Engineer: How does a small helical binder grip a surface where carboxylates lie right beside greasy side chains? That is the problem on this HicB family protein from bacteria.

Target: MDKRQTAVQTDKYTYRVSYSEDDKEYVGLCAEFPSLSWLDASRDKAFAGIQTLVSEVVEDMRNTGEDIPEPLSLKKYSGKFMVHIPP

Starting binder: SAFRRELHRLARGFYLEYVRLRRQGMSPDELMEYFREAFGRAPREYMARARSEEERAAVRKIIGRQLRLLMPVIANQ

Here is the predicted structure of the unmutated complex.
């Protein structure tokens, strides 16, 4: 029942917004959830939308016991690129 | 808009359903077939509800992007 170690701060996830010429809109994306996106004509709304979407997904996954990705920003770098060394 | 929010919630639903079905042990081939049908059906339903070219474009963009993001994940699983 103690889930404090699985509480994920979604504001630490890596978000980006880029313009999609094919969609003629901005696309909000999250590196930790590559299959999620949020499209909006407004850059600010695409950025806010992807953050809200990820928060909702994480809450649903927490409630169902799914594994929630660790933010990339919390992984240690090994002097070059970000490296996660498995056990 | 409410219509666009619904489309994004549908796209979220596809991702969450994928996570659930994979955890339940559905094979990649079964997942591909399941989602191929789902991605064929959902645009038709939402196109029938769309009331403007802007809404029709949103159906194509949002559902189409979800397809392009999710199906390769299933295929490379």
């Amino acid at each position: 029942m103690d889930k404090r170690q699985t509480a994920v701060q979604t504001d630490k996830y890596t978000y980006r917004v880029s313009y999609s010429e094919d969609d003629k809109e901005y696309v909000g994306l999250c590196a930790e959830f590559p299959s999620l996106s949020w499209l909006d004509a407004s850059r600010d709304k695409a950025f806010a939308g992807i953050q809200t979407l990820v928060s909702e997904v994480v809450e649903d996954m927490r409630n169902t016991g799914e594994d929630i990705p660790e933010p990339l920003s919390l992984k240690k770098y090994s002097g070059k690129f970000m490296v996660h060394i498995p056990p | 808009s409410a219509f666009r929010r619904e489309l994004h919630r549908l796209a979220r639903g596809f991702y969450l359903e994928y996570v659930r079905l994979r955890r339940q042990g559905m094979s990649p081939d079964e997942l591909m077939e399941y989602f191929r049908e789902a991605f064929g059906r959902a645009p038709r339903e939402y196109m029938a509800r769309a009331r403007s070219e802007e809404e029709r474009a949103a159906v194509r963009k949002i559902i189409g992007r979800q397809l392009r993001l999710l199906m390769p994940v299933i295929a490379n699983q």

Analyst: It has to balance charge pairing against the cost of taking polar groups out of water. The starting binder uses helices 1 and 3 to cover target strands, loops and a helix. All structures and binding effects here come from computation, not from laboratory measurement.

Engineer: What happens with the binder mutations Y15W and R20L?

Analyst: Predicted affinity is far lower, and the mutant has no reliable placement. Binder Y15, on helix 1, rests against target F33, S35, L36 and V57, while R20 only grazes target E66. Tryptophan may be too bulky for that largely hydrophobic patch, though the pair leaves the cause open.

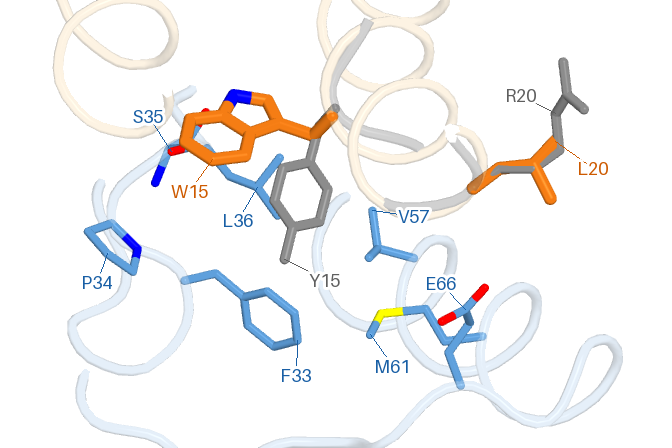
Y15W and R20L overlaid on the earlier pose near target F33, L36, V57 and E66, with old side chains gray, new ones orange and target residues blue. These views use one predicted model apiece and draw its polar contacts as dashes; the discussion ignores those that don't recur across predictions.

Engineer: And R65K with L69N, on helix 3?

Analyst: Computed binding drops steeply, leaving no trustworthy pose. Binder R65 hydrogen-bonds to target S20, pairs with D23 and lies against V27; binder L69 touches target S35. Lysine keeps the charge with different geometry, and asparagine replaces a nonpolar surface with an amide. Either could be costly.

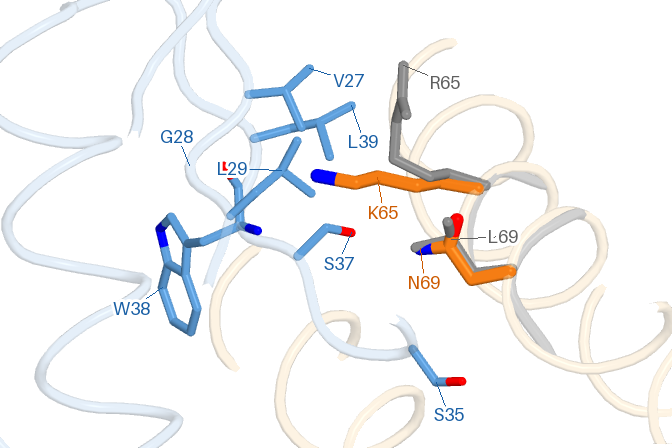
R65K and L69N overlaid on the earlier pose near target V27, S35 and S37.

Engineer: What about K61M with L69A?

Analyst: The modelled interaction gets much weaker, and the docking is uncertain. Binder K61 on helix 3 contacts target D23, hydrogen-bonds to its backbone and forms a salt bridge with E25. Methionine can make neither polar link, and alanine shortens the reach toward target S35.

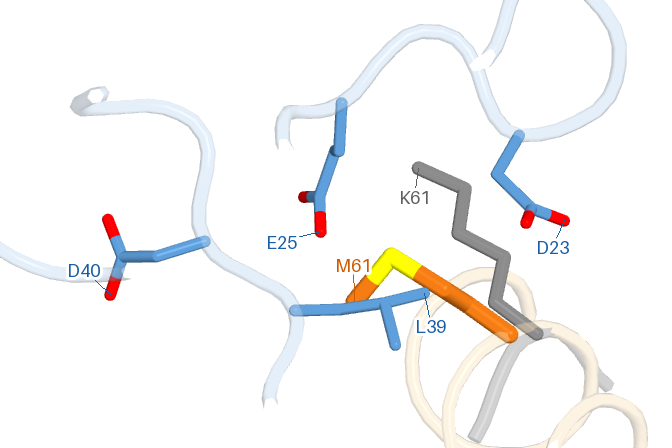
K61M overlaid on the earlier pose near target D23 and E25.

Engineer: K61W by itself?

Analyst: Predicted affinity falls sharply, with no dependable complex. An indole cannot replace the ammonium group between target D23 and E25. Together with the methionine mutant, this suggests that the acidic corner needs a positive partner.

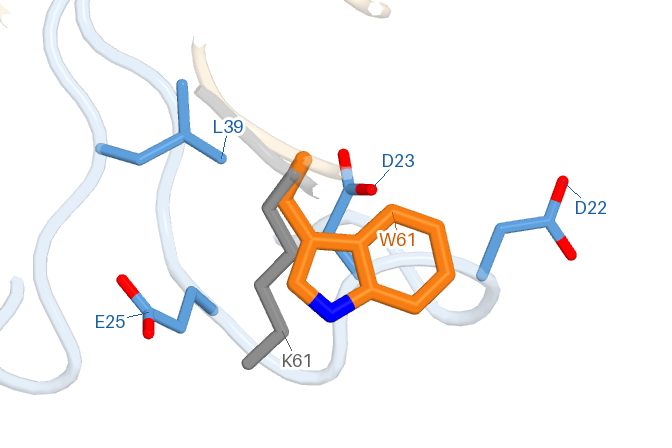
K61W beside target D22, D23, E25 and L39.

Engineer: How do I62L and Q66G fare?

Analyst: Computed binding goes far down, and the pose is unresolved. On helix 3, binder I62 has no consistent target partner, while Q66 hydrogen-bonds to the backbone of target S35. Glycine removes that side chain and tends to loosen helices, but I62L could also contribute.

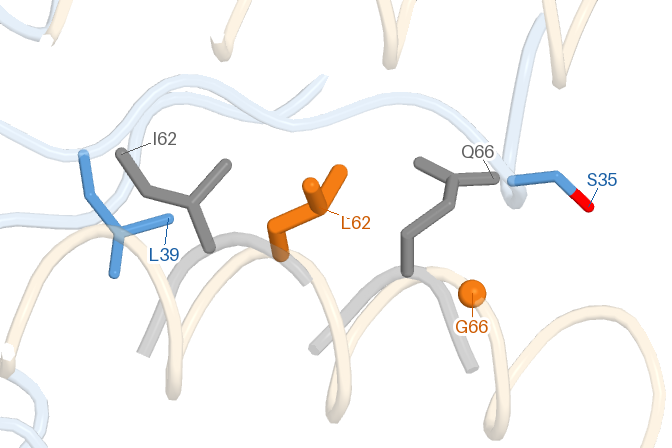
Q66G and I62L overlaid on the earlier pose near target S35 and L39.

Engineer: And Y15I alone?

Analyst: The modelled interaction is far weaker, without a credible binding mode. Isoleucine is hydrophobic, but shorter and branched near the backbone. It probably cannot span target F33, L36 and V57 as the tyrosine ring does, so shape seems to matter as well as greasiness.

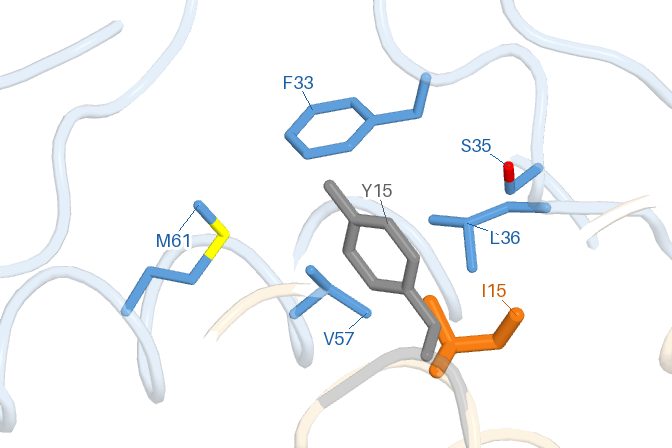
Y15I overlaid on the earlier pose near target F33, L36 and V57.

Engineer: What comes of R12E with R23M, on helix 1?

Analyst: Predicted affinity is much lower, and the binder's position becomes doubtful. Binder R12 lies along target L53 and V57 and pairs with E56; binder R23 pairs with target E66. The mutant gives up both salt bridges and likely sets acid against acid at E56.

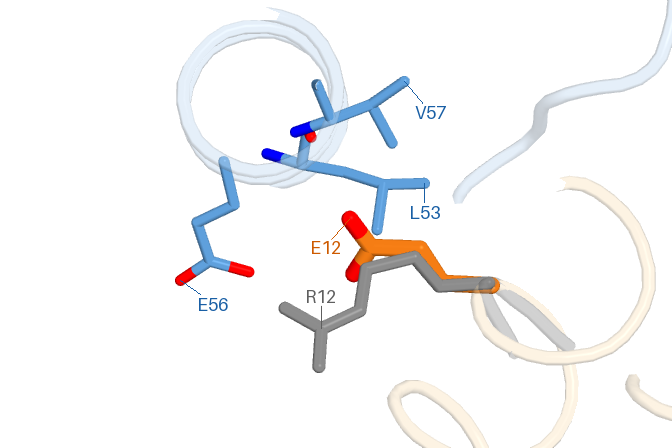
R12E overlaid on the earlier pose near target L53, E56 and V57.

Engineer: R20H with L69N?

Analyst: Computed binding goes down heavily, with no convincing arrangement. Binder R20 hardly reaches target E66, so suspicion falls on losing the leucine against target S35. L69N appears in an earlier mutant too, though neither isolates it.

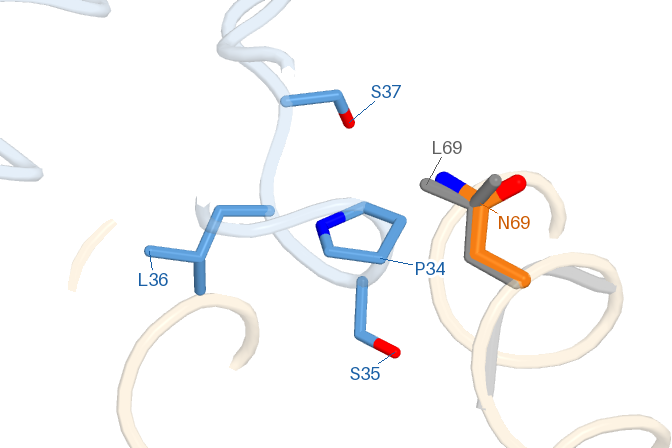
L69N overlaid on the earlier pose near target P34, S35, L36 and S37.

Engineer: What does R65L do?

Analyst: Predicted affinity is far higher, and this mutant becomes the incumbent. The arginine's links to target S20 and D23 disappear, while leucine nestles against V27, S37 and L39. This strand surface is mostly nonpolar, so covering it with hydrocarbon plausibly costs less than holding a charge there.

Helix 1 adjusts too. Binder R9 gains a salt bridge to target E56, and binder Y15 and L16 reach target M61. Meanwhile Y15 leaves target S35 and L36, and binder R12 leaves target L53.

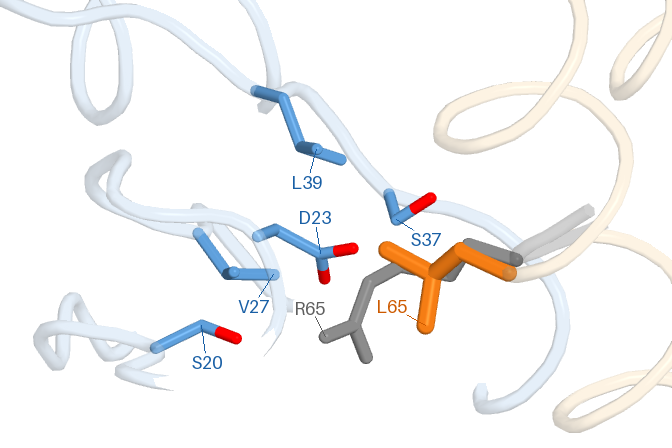
R65L among target S20, D23, V27, S37 and L39.

Engineer: On that background, what about R9N with R12N?

Analyst: The modelled interaction weakens greatly, and no pose is secure. In the incumbent, both arginines pair with target E56, and binder R12 also pairs with target D60 and leans on V57. Short, neutral asparagines probably lack the reach and charge to serve this acidic helix.

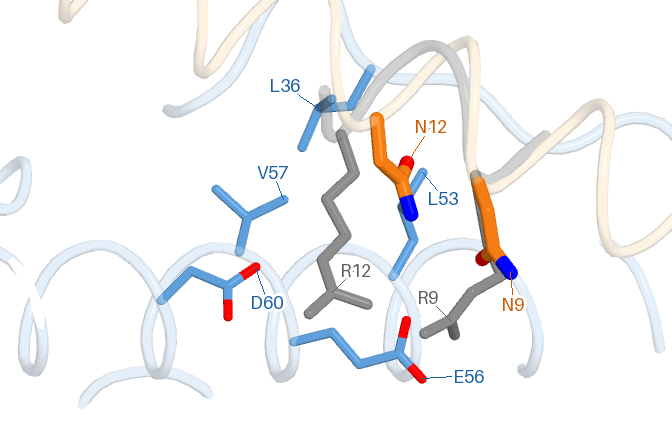
R12N and R9N overlaid on the earlier pose near target E56, V57 and D60.

Engineer: And H8N with R9Q?

Analyst: Computed binding goes up, so both mutations join R65L in the incumbent. On helix 1, binder N8 keeps histidine's hydrogen bond to the target L39 backbone and its contact with W38, though it no longer rests against L39. Binder Q9 trades the salt bridge with target E56 for a hydrogen bond and also meets W38.

Binder A11 and Y15 now touch target L36, and binder I62 reaches target L39, while binder L16 loses target M61 and binder L65 loses target L39. The smaller amides may let the helix seat better, but neither can take the credit alone.

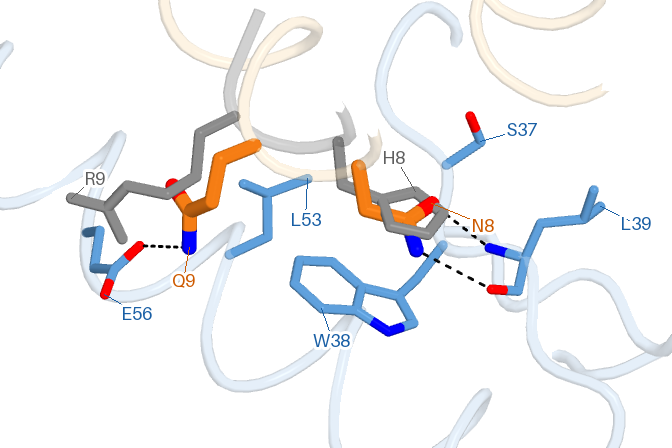
H8N and R9Q near target W38, L39 and E56.

Engineer: How about R23Q with I62L?

Analyst: Predicted affinity is far lower than the incumbent's. The binder shifts, and neither new residue holds a lasting contact. Gone are binder R23's salt bridge to target E66, binder I62's contact with target L39, and binder L65's contact with target V27. Lost charge or altered branching could each start the slip.

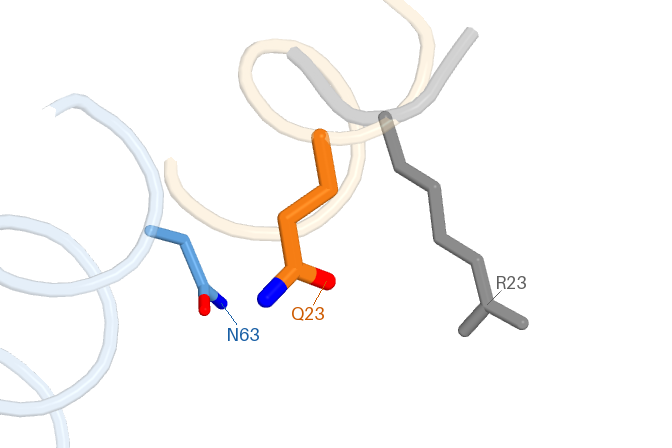
R23Q near target N63, with the old binder overlaid on the new pose.

Engineer: Q9L with L65M?

Analyst: Computed binding is essentially unchanged, and the incumbent stays. Binder L9 still meets target W38 but cannot hydrogen-bond to E56. Binder M65 keeps target V27 and exchanges S37 for L39. Binder K61 adds contact with target E25, while binder R12 lies less closely against target E56. Both positions seem to accept these nonpolar residues, unless opposing effects cancel.

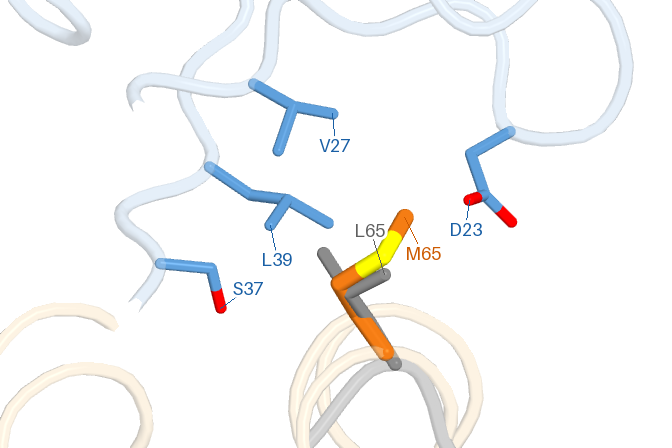
L65M beside target D23, V27, S37 and L39.

Engineer: What does R5M bring?

Analyst: The modelled interaction stays about level, so the mutation is not carried forward. Binder R5, on helix 1, lies against target W38, which methionine only brushes. That contact apparently contributes little.

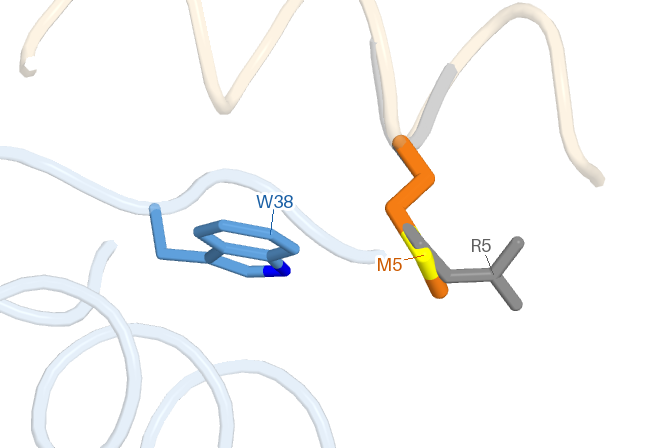
R5M beside target W38.

Engineer: And R4E with Y15Q?

Analyst: Computed binding plunges, and the complex cannot be placed with assurance. Binder R4, early in helix 1, pairs with target E25 and hydrogen-bonds to the L39 backbone; glutamate would likely repel E25. Glutamine also removes the ring covering target F33, L36, V57 and M61. Either loss might suffice.

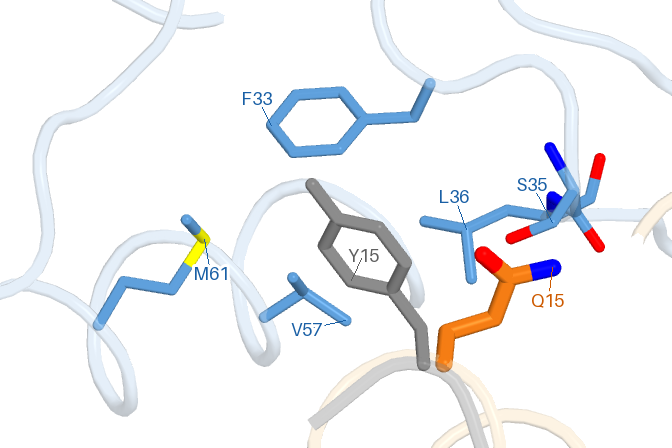
Y15Q overlaid on the earlier pose near target F33, L36, V57 and M61.

Engineer: What about L69Q alone?

Analyst: Predicted affinity is much lower, with no settled pose. Binder L69's contact with target S35 hardly explains so large an effect. Still, the asparagine and alanine mutants agree, suggesting that a sizeable nonpolar side chain is needed against this loop, or perhaps within the binder's own fold.

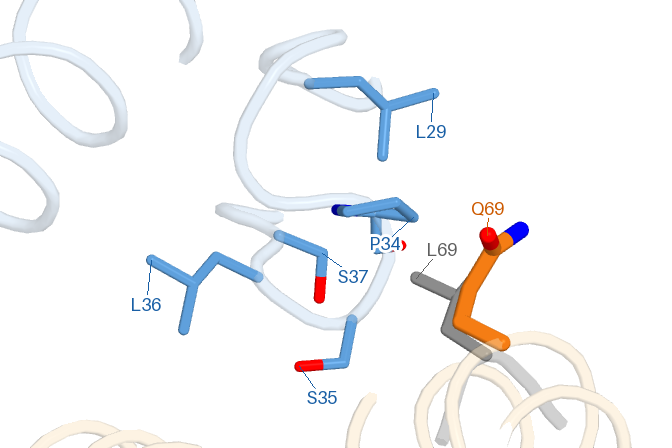
L69Q overlaid on the earlier pose near target L29, P34, S35 and L36.

Engineer: R23Q with Q66W?

Analyst: The modelled interaction gets far weaker, and the placement is unreliable. Binder R23 again gives up the charge that pairs with target E66. Binder Q66 only skims target S37 in the incumbent, yet tryptophan might crowd that spot, so the cause stays ambiguous.

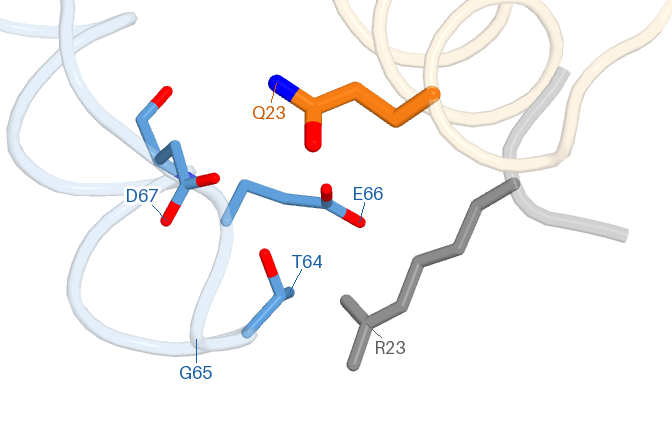
R23Q overlaid on the earlier pose near target T64, G65, E66 and D67.

Engineer: And R4M?

Analyst: Computed binding goes down a long way, leaving no clear docking. Methionine keeps a long chain but offers neither a salt bridge to target E25 nor a side-chain hydrogen bond to the L39 backbone. As the glutamate mutant also suggests, arginine's charged tip seems to be what counts.

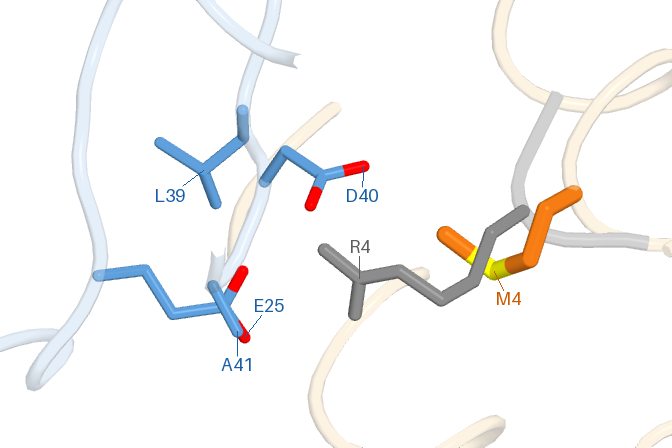
R4M overlaid on the earlier pose near target E25, L39 and D40.

Engineer: Which design comes out best overall?

Analyst: The incumbent carrying H8N, R9Q and R65L. Its predicted affinity is far higher than the starting binder's, and its interface is modelled with confidence.

Final binder: SAFRRELNQLARGFYLEYVRLRRQGMSPDELMEYFREAFGRAPREYMARARSEEERAAVRKIIGLQLRLLMPVIANQ

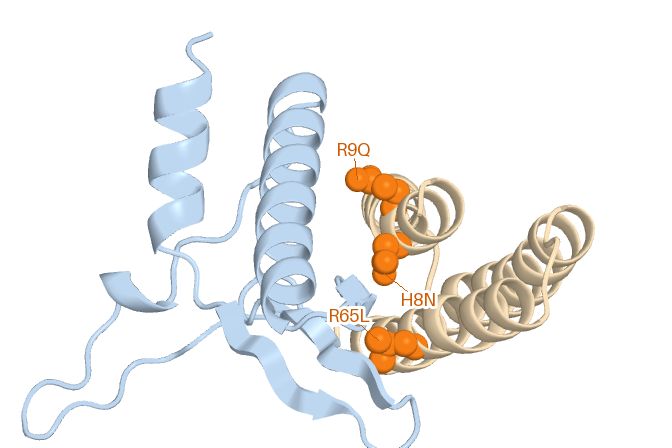
The final complex, with the target pale blue, the binder pale orange and the side chains that differ from the start as orange spheres.

Engineer: So what does this target want from a binder?

Analyst: The predictions favor a nonpolar middle with well-placed positive charges around it. In the binder, that means tyrosine at 15 over target F33, L36, V57 and M61, leucine or perhaps methionine at 65 against target V27, and leucine at 69 beside target S35. Binder R4 and K61 serve target E25 and D23. Binder R12, facing target E56 and D60, and R23, facing target E66, also look worth keeping, although neither is mutated alone. Binder N8 and Q9 are favored as a pair beside target W38, with N8 preserving the hydrogen bond to the target L39 backbone, and position 5 has some latitude.

The predictions disfavor neutralizing or reversing the charges at binder positions 4, 12, 23 and 61, swapping the tyrosine at 15 for a shorter side chain, making 69 polar, or keeping arginine at 65, where nonpolar contact appears worth more than a salt bridge.